Student: How does a binder grip a surface where oily side chains lie among charged ones? That is the problem posed by this site on a polymerase nucleotidyl transferase domain-containing protein from Archaeoglobales.

The target is: MSFDVFIETAREERKYFENYRHYAKIIKKLAKKMLEDAEVYVFGSVVEGRHTPANDIDILIVSKHVPKRNEDRAKIVGQILKDIDVFAPFEIHLATPELFEIYRKFAKKMEKV

The starting minibinder is: SSNATPSEREAARMLYFELRDKRKAFAKAREAGSPEAGRLLQEVLRLLGEILKFASKASGEDIEEFIELVAPVFRN

Backbone model:
Amino acid sequence: MSFDVFIETAREERKYFENYRHYAKIIKKLAKKMLEDAEVYVFGSVVEGRHTPANDIDILIVSKHVPKRNEDRAKIVGQILKDIDVFAPFEIHLATPELFEIYRKFAKKMEKV
Amino acid sequence: SSNATPSEREAARMLYFELRDKRKAFAKAREAGSPEAGRLLQEVLRLLGEILKFASKASGEDIEEFIELVAPVFRN
């Protein structure tokens, strides 16, 4: 009955990939509500031009105040996704400035939001 | 733009996302050369078949678009 729902969902997912910069800006605003010093970057296949629907959109959130406990980090990521779409294809990573420097050294390409 | 009830819409979206999860798992297993890749491909194809059972009244153009949107993971 609802094949329209399947294709609508697929089109919505494609729109996230096509408009990832727009959504990255929204993620930055949401992150700053929880981590005032947050800076946000996009990296991975989407910025490297290696597109495939099986990939995620990789988002890095950098803050001095990233919690050390995994459960507390998951709460931050979960809240951001809940405010957009819990099924959106973003993979959100939290990093302290120290870990960010490691990402910068080994990442092929990063886009600052 | 569907006349589906809210519960029908939720069920359809959950099936779509189950397909997405298996597509991602298959792609990762294939890239890694994992022995799981064959099993995951069969699960992807099973889920796709379940979705396509709902396509009996869909246009051929919509079916082709859907396959094009989800199929790149199958191309080797």

Tutor: It has to cover the nonpolar patches while finding partners for the charges. Its three helices face a target helix and nearby loops. Every structure and outcome we discuss is computed, not measured.

Student: What about the binder mutations Y16→S and L52→F? Y16 rests on target T9, A10 and E13, hydrogen-bonding to the last, while L52 grazes target F3.

Tutor: Predicted affinity falls sharply. F52 meets target F3, but S16 keeps only target T9. Losing the ring and its hydrogen bond probably outweighs that gain. The starting design remains the current lead.

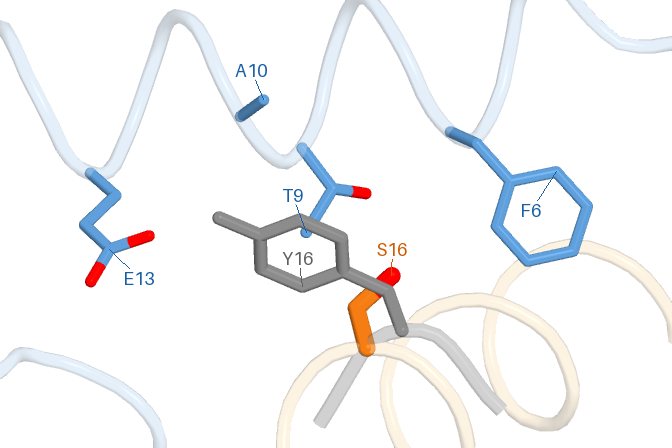
Y16→S beside target T9, A10 and E13, with the old side chain gray, the new one orange and target residues blue. Each close-up shows one of several predicted models, with close polar atoms joined by dashes; only those that persist from model to model count as bonds in the text.

Student: And L69→W? This helix 3 leucine touches target A10, R11 and R14.

Tutor: The mutant is a better predicted binder and becomes the current lead. W69 reaches target A10, E13, R14, F17 and P53, so the broad indole appears to bridge the target's helix and a neighboring loop.

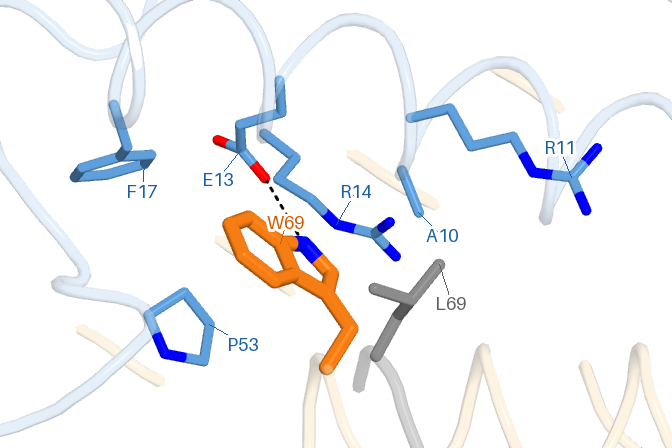
L69→W among target A10, R14, F17 and P53.

Student: Suppose W69→Y changes that bridge, alongside F66→V. F66 lies against target F3, F6, I7 and A10.

Tutor: That is much less likely to bind, by the model. V66 retains only target F3 and F6, and Y69 only target P53. Both smaller side chains seem to leave the target helix poorly covered.

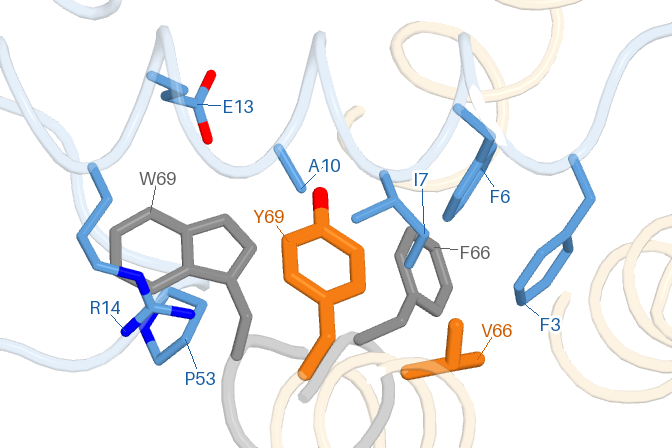
W69→Y and F66→V near target F3, F6, I7 and P53.

Student: What of R23→V with F54→H? R23, on helix 1, has no stable partner; F54, on helix 2, touches target M1 and F6.

Tutor: Predicted affinity rises, and both join the current lead. V23 settles on target P53 and A54, while H54 keeps only target M1. Valine plausibly suits that small nonpolar patch, though either mutation could be responsible.

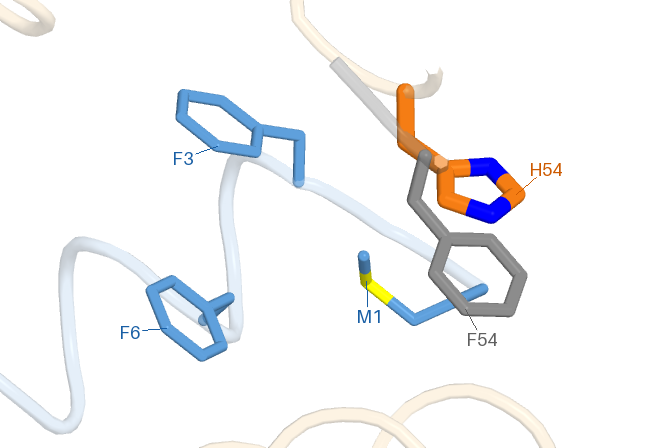
F54→H near target M1, F3 and F6.

Student: How about R20→E and W69→D? R20 forms a salt bridge with target E13 and hydrogen-bonds to the target F87 backbone. W69 spans target E13, R14, F17 and H51 through P53.

Tutor: They are predicted to impair binding severely. No reliable bound arrangement emerges. E20 would presumably repel target E13, and aspartate cannot replace the indole's surface.

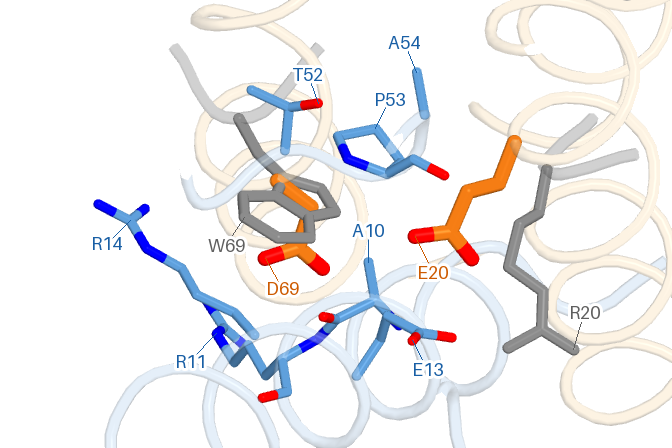
W69→D and R20→E, overlaid on the current lead's pose, near target E13, R14 and P53.

Student: And I63→A with V70→N? These helix 3 residues just brush target F3 and P53, respectively.

Tutor: This is a poorer predicted binder. Both contacts stay marginal, while binder Y16 leaves target F6 and binder V23 leaves target P53. The original hydrophobic residues may support the binder's own packing.

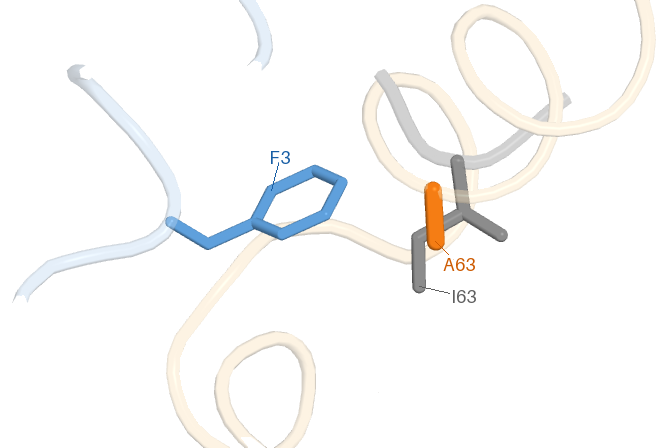
I63→A beside target F3.

Student: What happens with S2→N and A27→M? Binder S2 skims target S2, D4, V5 and E8, and binder A27 skims target A54.

Tutor: Predicted affinity drops steeply. N2 has no lasting contact, and M27 still hardly reaches target A54. Some packing disappears elsewhere, but the contacts do not explain so large a fall.

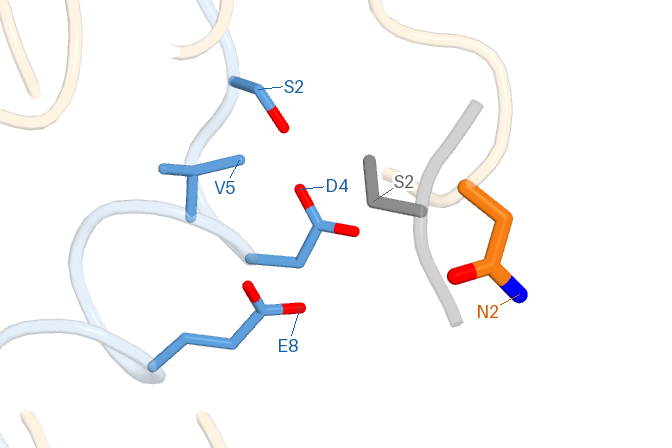
Binder S2→N near target S2, D4, V5 and E8.

Student: What if W69→L alone restores leucine, where tryptophan spans the target's helix and loop?

Tutor: By the model, that is less likely to bind. L69 touches only target F6 and P53. Tryptophan thus beats leucine in both directions, probably through its greater reach.

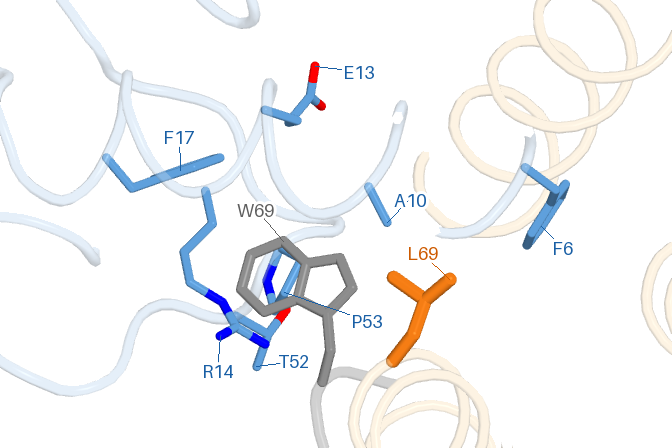
W69→L among target F6, R14, F17 and P53.

Student: Consider F17→Y, A27→V and S56→P. Binder F17 touches target T9 and F87, A27 grazes target A54, and S56, in a binder loop, lacks a regular partner.

Tutor: Together they are predicted to improve binding, and all enter the current lead. Y17 keeps the same partners, V27 sits against target A54, and P56 meets target F3. Added nonpolar contact at both ends of the site may explain it, although the contributions cannot be separated.

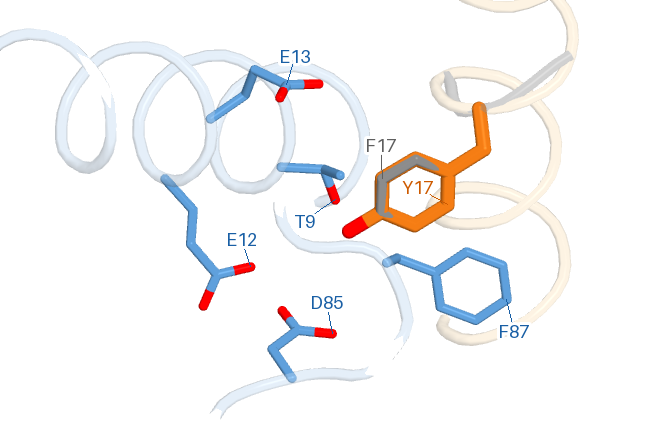
Binder F17→Y near target T9, D85 and F87.

Student: And L15→V, Y16→V and E68→Y? L15 touches target M1 and F6; Y16 covers target F6, T9, A10 and E13; E68 pairs with target R14.

Tutor: The mutant is a far poorer predicted binder. V15 loses target F6, and V16 loses target A10 and E13. Y68 trades the salt bridge for contact with target R14 and P53. The valines look too short for these positions.

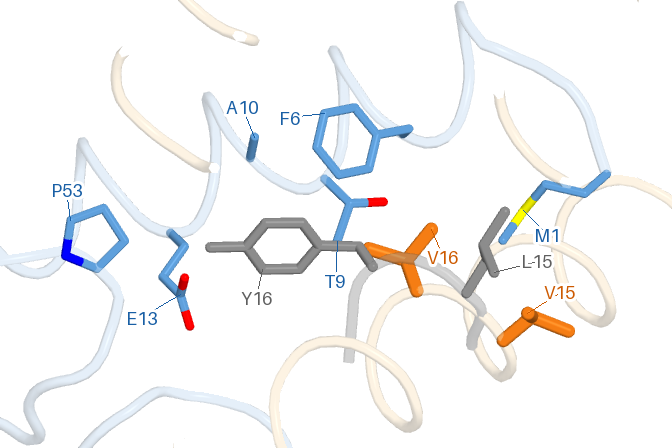
Y16→V and L15→V near target M1, F6, T9 and E13.

Student: What about R20→E, A55→I and D62→Y? R20 pairs with target E13, and A55 touches target F3. D62 touches target I7 and pairs with target R11, though close to the target's acidic D4.

Tutor: Predicted affinity falls a long way, and the model cannot place the binder with confidence. Removing both salt bridges is a plausible cause, as is crowding by the larger residues.

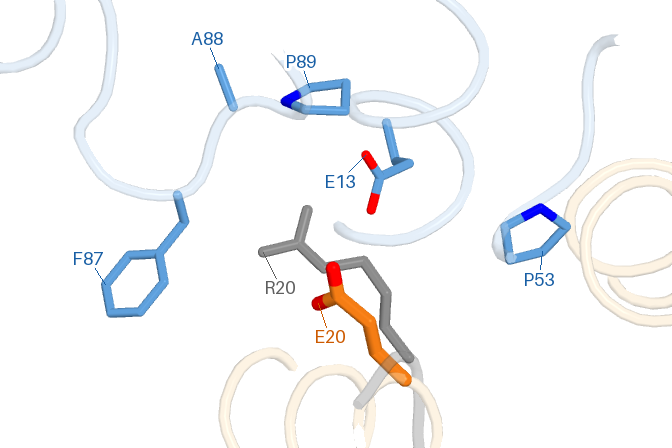
R20→E, overlaid on the current lead's pose, near target E13, F87 and P89.

Student: How do A4→Q, Y17→V and W69→D fare? A4 grazes target S2, Y17 touches target T9 and F87, and W69 covers target R14, F17 and H51 through P53.

Tutor: The model makes this mutant far less likely to bind and offers no dependable complex. Stripping aromatic surface from both helix 1 and helix 3 probably costs too much packing.

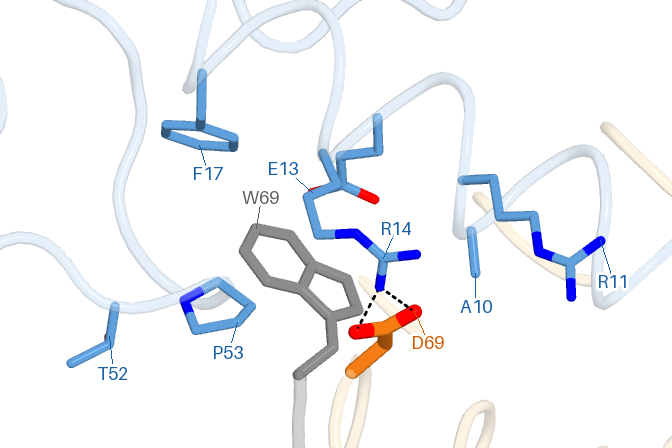
W69→D near target R14, F17, T52 and P53.

Student: Take Y16→L, Y17→F and W69→L. Y17 and W69 have those same partners, and Y16 lies along the target helix, hydrogen-bonded to target E13.

Tutor: Binding is predicted to be greatly impaired. The binder shifts, L16 lacks the hydrogen bond, binder F17 keeps only target F87, and L69 touches target A10 and R11 but misses the loop. Hydrophobic character alone seems insufficient.

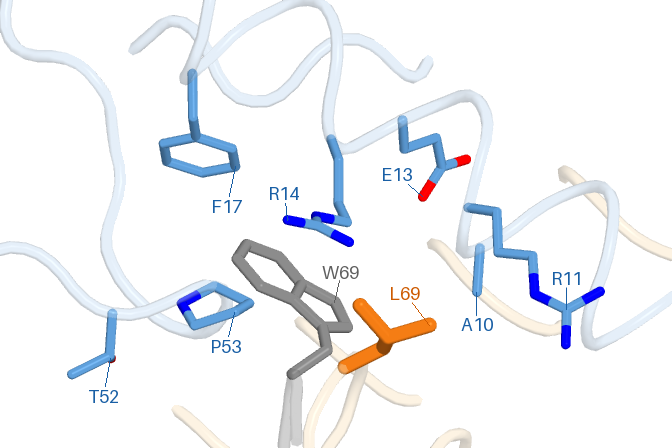
W69→L near target A10, R11, R14 and P53.

Student: And K24→E, E65→W and F66→E? K24 touches target A54 and pairs with target D56, E65 pairs with target R11, and F66 covers target F6, I7 and A10.

Tutor: This is a much poorer predicted binder, with no trustworthy placement. E24 would face a like charge, W65 cannot form a salt bridge, and E66 would put a carboxylate on an oily patch. Any of these could contribute.

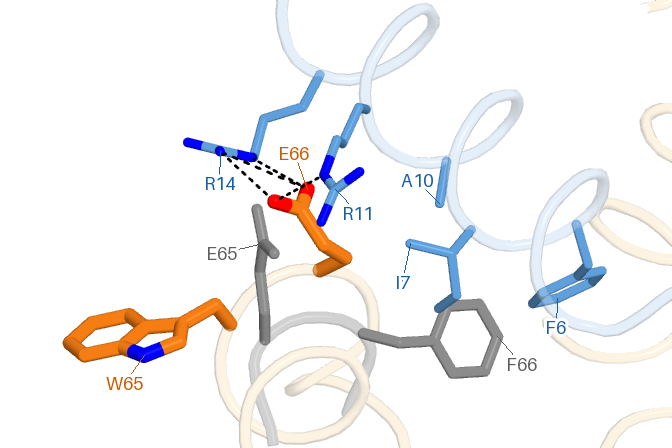
F66→E and E65→W near target F6, I7, A10 and R11.

Student: What about Y17→L and W69→M, replacing the rings on target T9 and F87 and around target R14 and P53?

Tutor: Predicted affinity falls heavily, and the bound geometry is uncertain. Both replacements are nonpolar, which suggests that ring size or flatness matters at one or both positions.

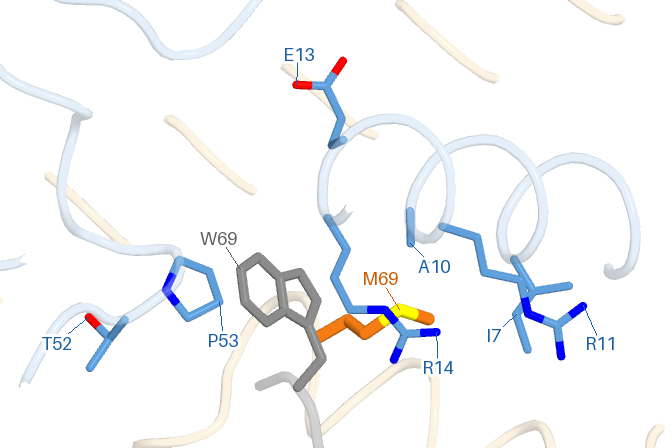
W69→M near target R14, T52 and P53.

Student: Suppose we make V23→R, P56→S and W69→Y. V23 touches target P53 and A54, P56 touches target F3, and W69 bridges the target's helix and loop.

Tutor: That mutant is much less likely to bind, by the model. R23 only skims its partners, and S56 loses its hold. Y69 hydrogen-bonds to target E13 and touches target A10, R14 and P53, but misses target F17, H51 and T52. The new bond apparently cannot offset the combined losses.

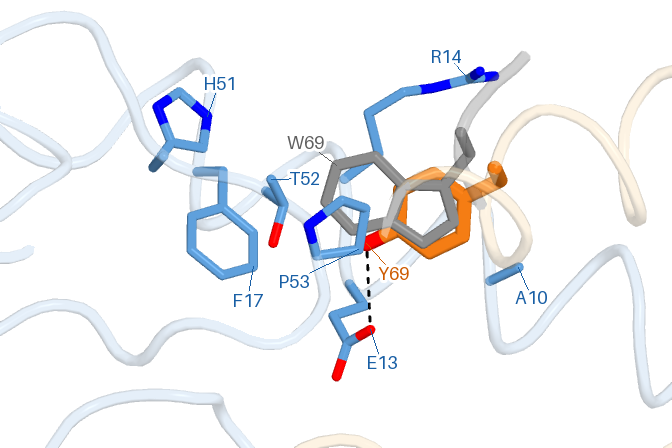
W69→Y among target E13, R14, F17 and P53.

Student: And P56→R, S59→P and V73→P? P56 and S59 both contact target F3, while V73 contacts target P53.

Tutor: They are predicted to impair binding. R56 and P59 have no stable partners, and P73 moves to target T52 and A54. Lost loop packing may matter, and proline could disturb the end of helix 3.

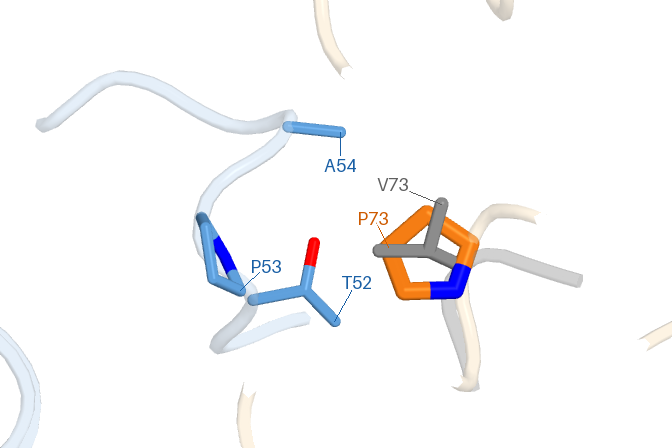
V73→P beside target T52, P53 and A54.

Student: What of P56→A with P72→V? P56 rests on target F3, and P72 just reaches target T52.

Tutor: Predicted affinity falls. V72 gains packing against target T52 and P53, but binder A56 and S59 both lack contact with target F3. Proline at 56 may hold its loop in a useful shape, though this pair does not isolate it.

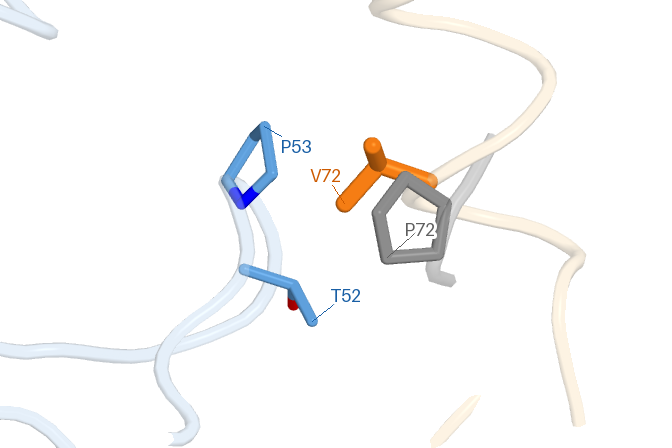
P72→V beside target T52 and P53.

Student: And V73→M alone, where valine touches target P53?

Tutor: It is a far poorer predicted binder. M73 still touches target P53, yet binder A12 and L15 lose target F6, and binder S59 loses target F3. The longer side chain may nudge the whole binder out of position.

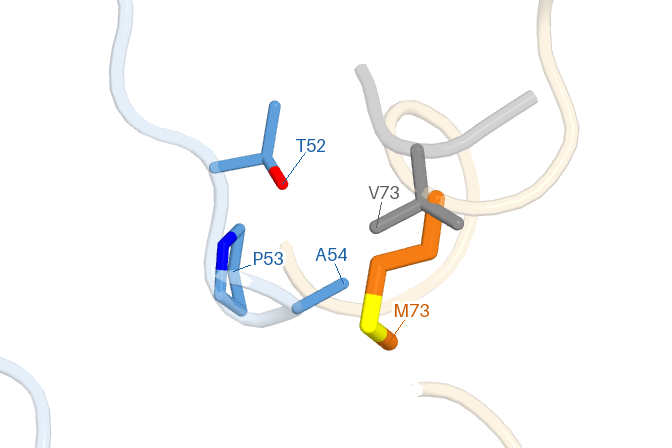
V73→M beside target T52, P53 and A54.

Student: Which design is best overall?

Tutor: The current lead, carrying F17→Y, R23→V, A27→V, F54→H, S56→P and L69→W. It is a far better predicted binder than the start, with a confidently modelled interface.

Its sequence is: SSNATPSEREAARMLYYELRDKVKAFVKAREAGSPEAGRLLQEVLRLLGEILKHAPKASGEDIEEFIEWVAPVFRN

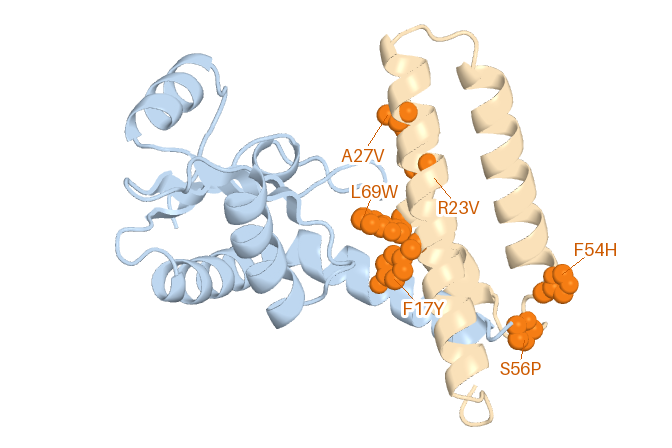
The final complex, with the target pale blue, the binder pale orange and side chains that differ from the start as orange spheres.

Student: So what does this target want from a binder?

Tutor: The predictions favor large aromatic side chains along the target helix. The clearest case is binder W69, spanning target R14, F17 and H51 through P53. Combined mutations also point to Y16, hydrogen-bonded to target E13, to F66 over target F6, I7 and A10, and to a ring at binder position 17 against target T9 and F87.

At the edges, they favor compact nonpolar residues: binder V23, V27 and V73 around target P53 and A54, and binder P56 against target F3. Of these, only V73 is tested alone. The favored design also keeps complementary charges, with binder R20 and K24 facing target E13 and D56, binder D62 and E65 facing target R11, and binder E68 facing target R14.

The predictions argue against shrinking the aromatic residues, placing acids opposite the target's acids or on its oily patch, and lengthening V73 to methionine. New contacts elsewhere do not appear to make up for lost central packing.